Mutating a minibinder against a DUF4296 domain-containing protein

The binder covers a helical surface on a DUF4296 domain-containing protein from Ignavibacteriota, where aromatic and aliphatic side chains lie among charged, mostly acidic ones. Every structure and binding outcome here is a computational prediction, not a measurement.

Target sequence: MKPARKISLVFILLFIFNFCSDKYEVEKNRLAHTYVDLLVVEDLYKDTDSLLNKRAKVFEKYSLTEELYDSAYKRMTFNIEEWDNFFELANTYLDSLKAIEKESEQKKR

Starting binder, 84 residues: MSLSEAIERASRVARRRQRVYRRLGERGFRRLARAIPRSDAREEVERRIDEVEAADDESYSEALGELVELLAEVAEEAAEEARR

This is the structural model for those sequences.
Amino acid sequence: MKPARKISLVFILLFIFNFCSDKYEVEKNRLAHTYVDLLVVEDLYKDTDSLLNKRAKVFEKYSLTEELYDSAYKRMTFNIEEWDNFFELANTYLDSLKAIEKESEQKKR
Amino acid sequence: MSLSEAIERASRVARRRQRVYRRLGERGFRRLARAIPRSDAREEVERRIDEVEAADDESYSEALGELVELLAEVAEEAAEEARR
Repeated sequence: MKPARKISLVFILLFIFNFCSDKYEVEKNRLAHTYVDLLVVEDLYKDTDSLLNKRAKVFEKYSLTEELYDSAYKRMTFNIEEWDNFFELANTYLDSLKAIEKESEQKKR
Repeated sequence: MSLSEAIERASRVARRRQRVYRRLGERGFRRLARAIPRSDAREEVERRIDEVEAADDESYSEALGELVELLAEVAEEAAEEARR
């Protein structure tokens, strides 16, 4: 009778830790957007003192930490179907950024 | 560099990496590497695979990116040779 309660309490604590750290899976679209923004920021601010701050702003924008992003990215690459879907999302986002930037340039004329 | 230029470069990087990932299929990097006919390129790719496998989470993304770029270079070189 009593064993279930002791196991339950310990398992609840273990589940909470595992739930917070193990199953927090970054949504693939959010991960792809973070990836793209990092590529852009690293080129724009390459060799500048601002680069680290600009990278931090990207993670803040997507409610991620660098550690969570790196872990999610690595985990995604273990599955070929997820890789292809990830880059489809990234390329879709890049196409939208190109369209927005082209429209912005036309309006400045 | 302008924002427009950075976006275009990011687009080229992402598409190049997608092409490499699609060629991986279900067989993984090691099997793809064994299909490389030139022994020097094959050995270099295998060394980069070892680096990815040894990488911790913080360095994994950079190590994988370097492997993917090397694979893309090998594929482009092979395609050029086939056209000659």

The binder's long first helix supplies most of the starting contacts, with others coming from helix 3 and the loops. Each trial mutates the reference, meaning the best design so far, and mutations always refer to the binder.

1. A14W puts the largest side chain in place of a helix 1 alanine that rests against target F87. The variant ranks far worse than the starting design. It cannot be placed on the target with confidence, and a likely explanation is that the rigid indole needs more room than this part of the interface offers.

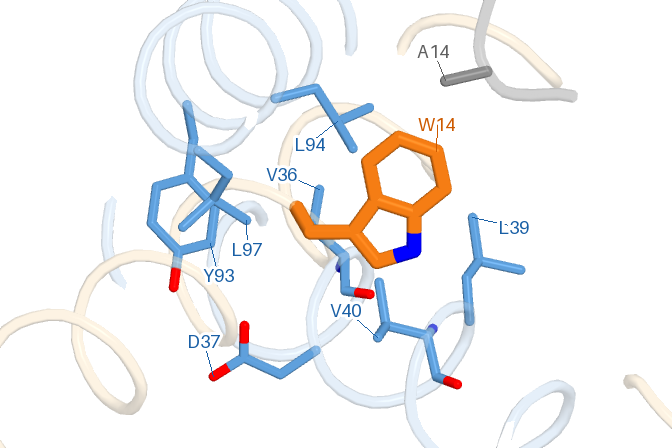
A14W overlaid on the earlier pose near target L39, V40 and L94, with the old side chain gray, the new one orange and target residues blue. Each close-up shows one of several predicted models, with close polar atoms joined by dashes; a bond that most other predictions lack is treated as absent in the text.

2. I7L changes the branching of a helix 1 residue that touches target L97 and K98. It scores about level with the reference, so isoleucine stays. Leucine keeps both contacts and reaches target E101, while contact with target L94 passes from binder S11 to A10. Either aliphatic shape seems to suit this spot.

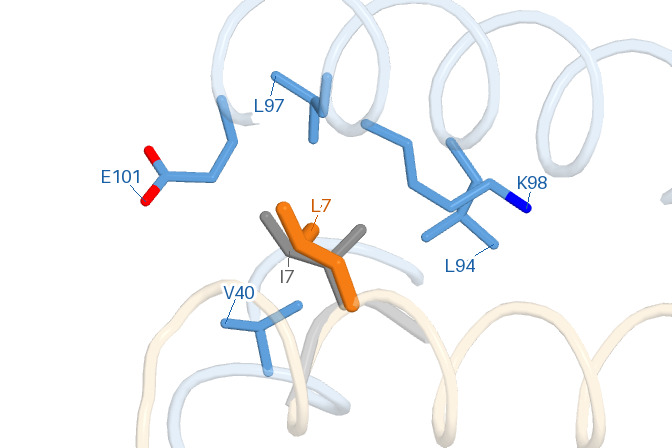
I7L with target V40, L94, L97, K98 and E101.

3. Q18N shortens a helix 1 glutamine that hydrogen bonds to target D84 and N91 and lies against F87. The result is expected to be a weaker binder. No reliable pose emerges, but since the amide is retained, the probable cause is the loss of reach that comes with removing a methylene.

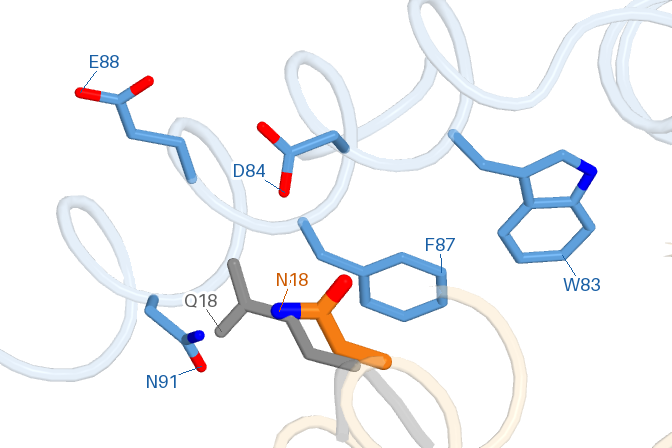
Q18N beside target D84, F87, E88 and N91.

4. R17W/Q18S changes that same glutamine along with its neighbor, an arginine that hydrogen bonds to target Y35 and leans on F87. The pair scores far below the reference, with no dependable binding geometry. Serine may be too short, and tryptophan may be a poor substitute for a flexible hydrogen bond donor, but the two effects cannot be separated.

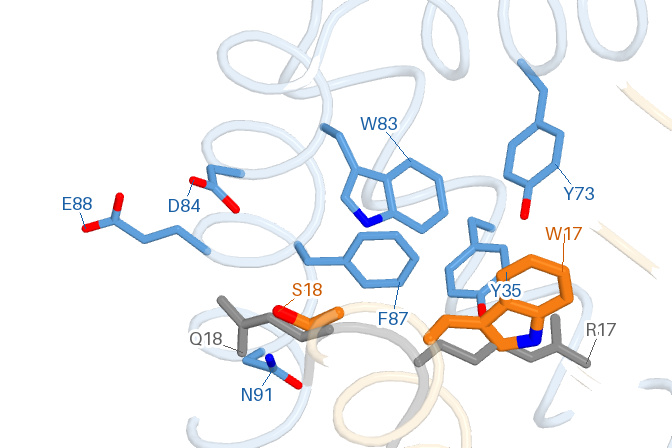
R17W/Q18S with target Y35, D84, F87 and N91.

5. S4R/E69R introduces two arginines. Binder S4, early in helix 1, only grazes target E101 and E105, and binder E69 on helix 3 has no lasting target contact. This design ranks far better and becomes the reference, carrying both mutations forward. R4 lies along both target glutamates and forms a salt bridge with E105, while R69 stays off the interface. The pose also shifts: binder F29 meets target I80 and binder S61 hydrogen bonds to target D84, while binder D57 and Y60 leave target K74 and binder R22 loses its packing against target D84. A long cation plausibly suits the acidic patch, although E69R also makes the binder more positive, and neither mutation is tested alone.

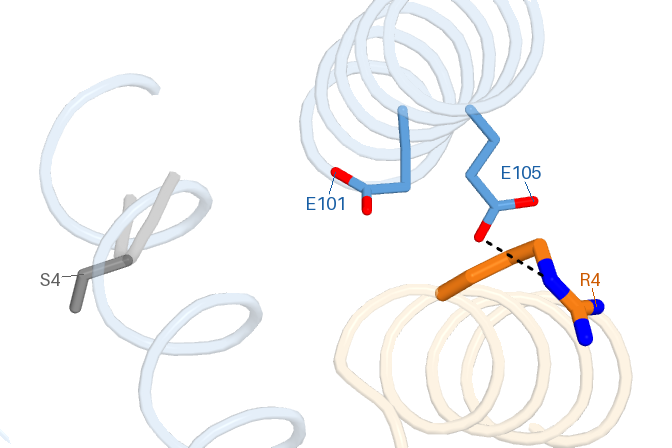
S4R near target E101 and E105, with the old binder overlaid on the new pose.

6. P37L replaces a proline in the loop after helix 1 that makes no persistent contact with the target. The variant is expected to be a much weaker binder, and its placement is uncertain. Direct contacts do not explain this. Proline restricts the backbone, so it may help set the turn that holds the binder's helices together.

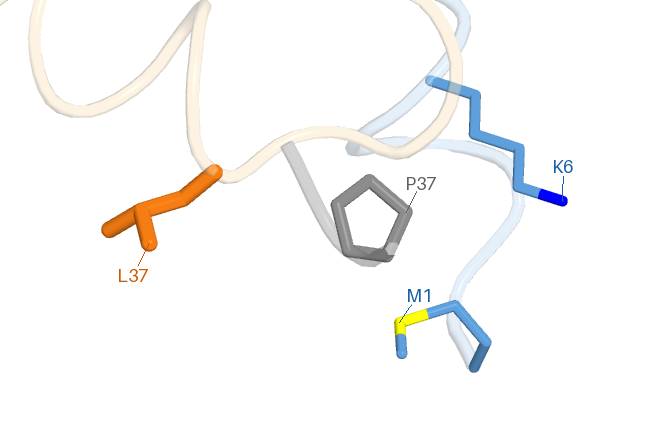
P37L overlaid on the earlier pose, with target M1 and K6.

7. P37I/A79F combines a different substitution of that proline with an aromatic residue late in helix 3. Neither original residue steadily touches the target. The combination ranks far worse and yields no trustworthy complex. Losing the proline could be enough, given the previous trial, so the effect of F79 remains unknown.

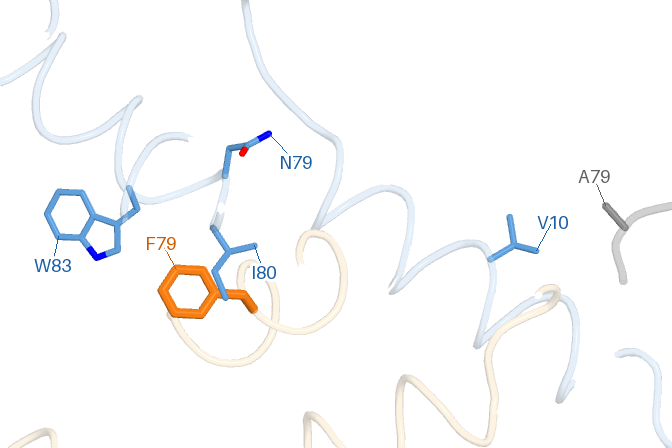
A79F overlaid on the earlier pose, with target N79, I80 and W83.

8. A14Q gives the alanine beside target F87 a longer, flexible side chain with a polar tip. It scores above the reference and is carried forward. Q14 hydrogen bonds to target Y35, N91 and the backbone of F87, and fits against Y35, F87, A90 and L94. Elsewhere, binder I7 gains target V40 and binder V13 loses target L39. Glutamine probably fills space that alanine leaves open while finding partners for its amide, bending where tryptophan could not.

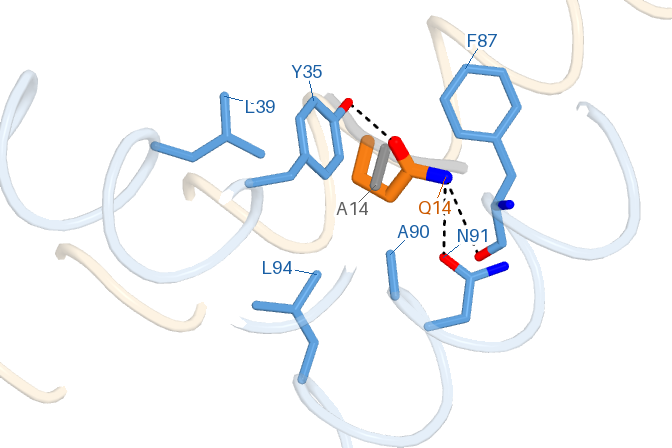
A14Q among target Y35, F87, A90, N91 and L94.

9. Y21F/A72E removes the hydroxyl from a helix 1 tyrosine that sits against target W83 and F87, and adds a charge at a helix 3 position with no regular target contact. The ranking hardly moves, and neither mutation is kept. F21 touches the same two aromatics and E72 finds no target partner, which suggests that the ring does the work at position 21.

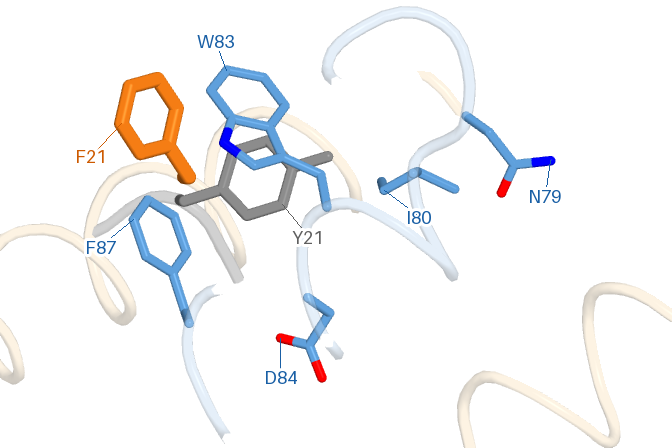
Y21F, from the double mutant, with target I80, W83, D84 and F87.

10. Y21F now appears alone, again altering the ring that meets target W83 and F87. Predicted binding is essentially unchanged, and the reference keeps its tyrosine. Phenylalanine holds both contacts and also touches target I80 and D84. With no second mutation to mask an effect, the hydroxyl looks dispensable.

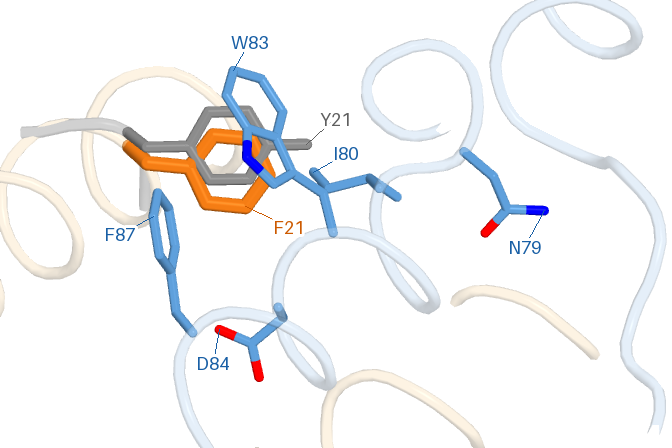
Y21F alone, with target I80, W83, D84 and F87.

11. Q14N trims the glutamine that hydrogen bonds to target Y35, N91 and the F87 backbone while nestling among Y35, F87, A90 and L94. The shorter version ranks worse. Asparagine preserves those hydrogen bonds but loses the packing against target Y35 and A90, while binder L64 picks up target E81. Glutamine's advantage thus seems to lie partly in how well it fills the site.

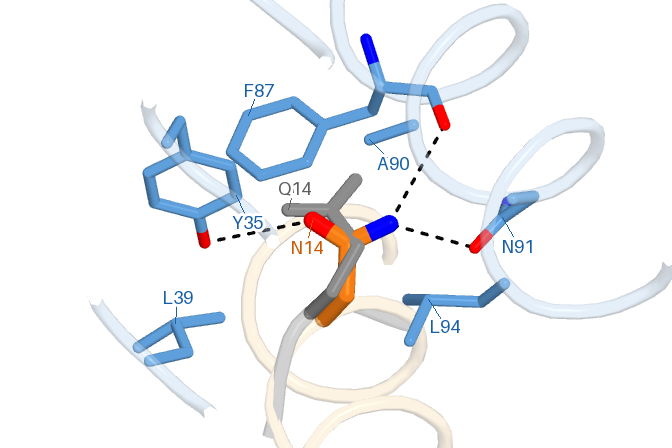
Q14N among target Y35, F87, A90, N91 and L94.

12. Y21F/P37E pairs the ring change next to target W83 and F87 with a glutamate in place of the noncontacting loop proline. This variant scores far below the reference and has no convincing bound arrangement. Because Y21F alone is neutral, P37E is the likely cause. Hydrophobic and charged replacements have both fared badly, pointing to a need for proline itself.

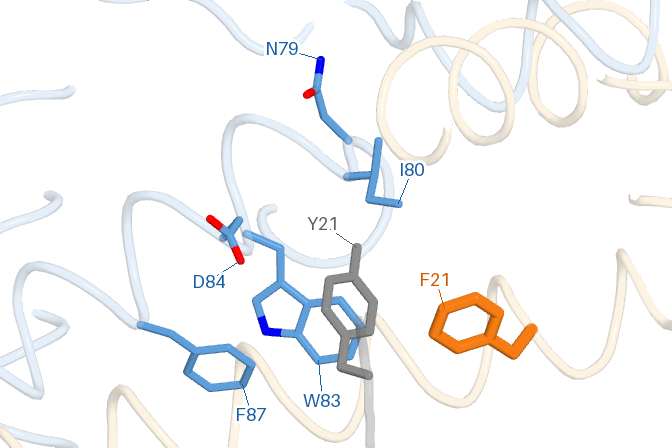
Y21F overlaid on the earlier pose, with target I80, W83 and F87.

13. S11L puts a hydrophobic side chain where a helix 1 serine touches target L94 and hydrogen bonds to K98. A weaker binder is expected. Leucine still meets target L94 but cannot make the bond to K98, and binder Q14 loses its bond to the backbone of target F87. The extra bulk may disturb the fit one helical turn away.

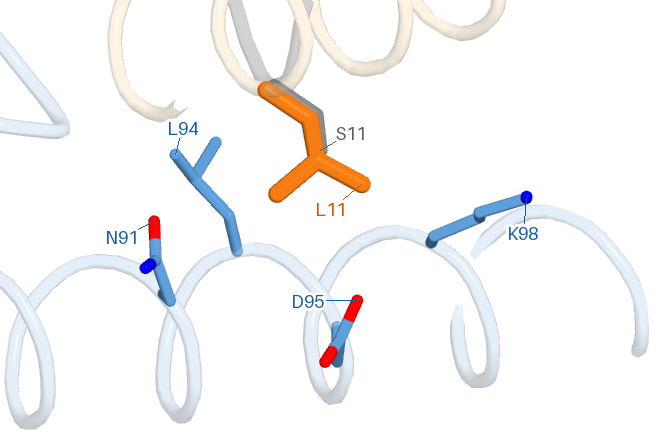
S11L with target N91, L94, D95 and K98.

14. Y21V exchanges the ring lying against target W83 and F87 for a small branched side chain. It ranks far worse than the reference. Valine still touches both aromatics, but other contacts disappear: binder Q14 with the target F87 backbone, binder F29 with target I80, and binder S61 with target D84. A large ring probably helps seat the whole binder, and valine's low helix propensity may add to the cost.

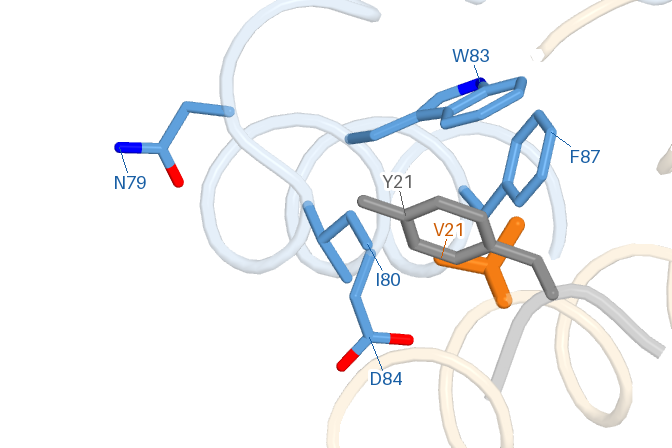
Y21V with target I80, W83, D84 and F87.

15. I7K places a positive charge where isoleucine now contacts target V40, L97, K98 and E101. The design scores far below the reference, and its pose is too uncertain to read contacts from. Although target E101 is nearby, lysine would presumably have to bury its charge against target V40 and L97, close to the like charge of K98. That fits the earlier tolerance for leucine.

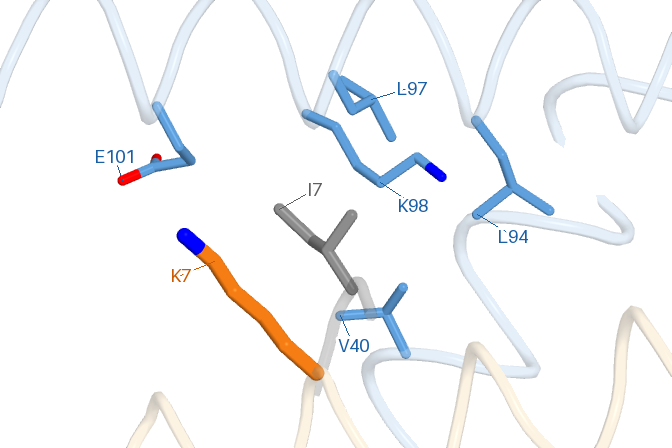
I7K overlaid on the earlier pose, with target V40, L97, K98 and E101.

16. L32F enlarges a leucine late in helix 1 that has no sustained contact with the target. The variant is expected to be a far weaker binder, with no well-defined complex. The interface contacts offer no explanation, though the ring might disrupt packing within the binder.

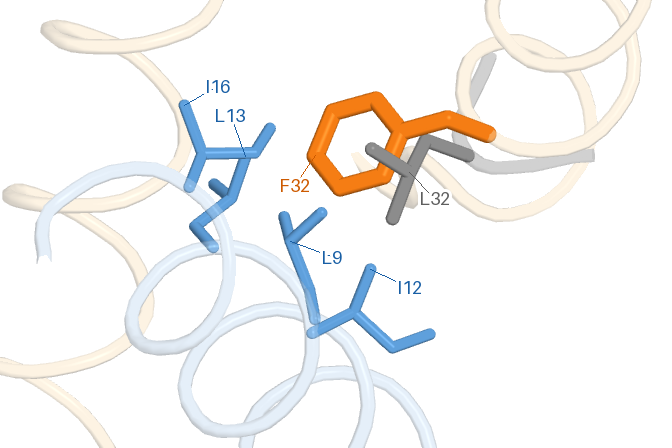
L32F overlaid on the earlier pose, with target L9, I12, L13 and I16.

17. V68I adds a carbon to a helix 3 valine that only brushes target I80 and E81. The two designs rank about equally, so valine remains. Isoleucine makes firmer contact with target E81, but a little more hydrocarbon against a charged residue at the periphery apparently contributes little.

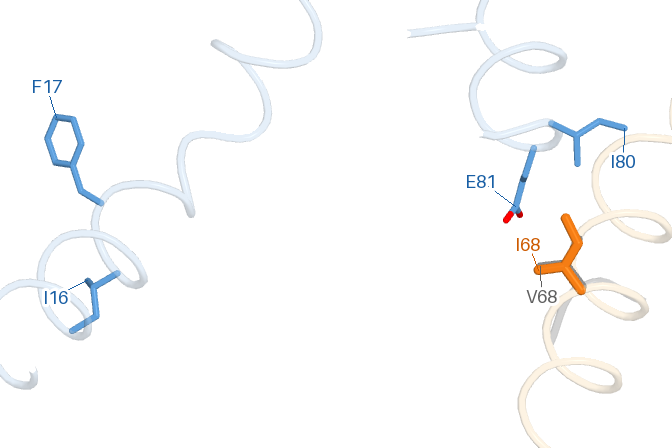
V68I near target I80 and E81.

18. Q18M/A35Q replaces the glutamine that now hydrogen bonds to target D84, E88 and N91 and rests on F87, together with a noncontacting alanine at the end of helix 1. It scores on a par with the reference and is not adopted. M18 gives up the hydrogen bonds and lies against target F87 and E88, while binder Q35 finds no steady partner. Set beside Q18N, this suggests that length matters more than the amide, although compensation by A35Q cannot be excluded.

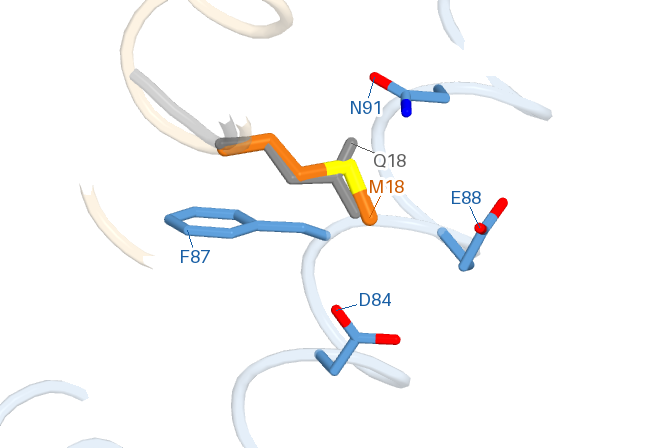
Q18M with target D84, F87, E88 and N91.

19. R15L removes a helix 1 arginine that runs along target N91 and forms a salt bridge with D95. The mutant ranks far worse, and no binding mode can be assigned reliably. Leucine has neither the charge nor the reach to pair with the aspartate, which is the likely reason.

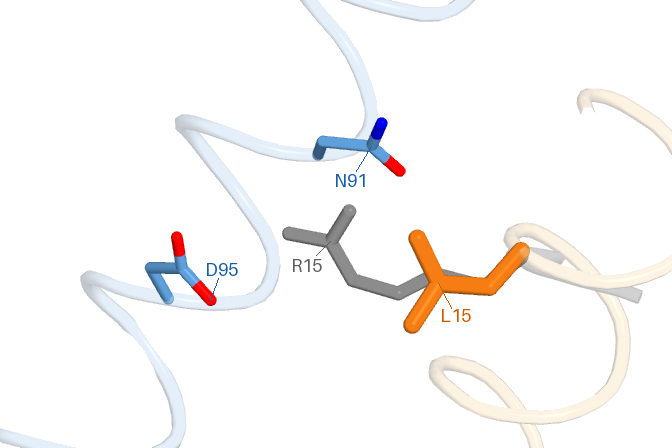
R15L with target N91 and D95.

The best design overall is the one from trial 8, which carries S4R/A14Q/E69R. It ranks far better than the start and has a confidently predicted interface.

Final sequence: MSLREAIERASRVQRRRQRVYRRLGERGFRRLARAIPRSDAREEVERRIDEVEAADDESYSEALGELVRLLAEVAEEAAEEARR

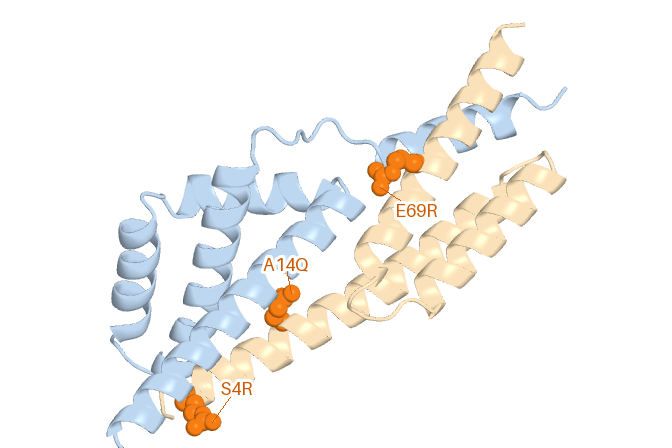
The final complex, with the target pale blue, the binder pale orange and side chains that differ from the start as orange spheres.

Against this target, the predictions favor a long helix that covers the hydrophobic residues and meets the surrounding acids with arginines. Binder position 7 suits isoleucine or leucine near target L97, position 14 suits a glutamine that both fills space and hydrogen bonds between target Y35 and N91, and position 21 suits tyrosine or phenylalanine against target W83 and F87. Serine is preferred to leucine at 11, and position 18 appears to need the reach of glutamine or methionine. Binder R15 pairs with target D95, and binder R4, introduced together with R69, pairs with target E105. Binder R9, R17 and R22 also make polar contacts, though none is tested alone.

The predictions disfavor lysine at 7, tryptophan at 14, shorter side chains at 14 or 18, and loss of the arginine at 15 or the ring at 21. They also favor keeping binder L32 and P37, which make no steady target contact but may maintain the shape that presents the binding helix.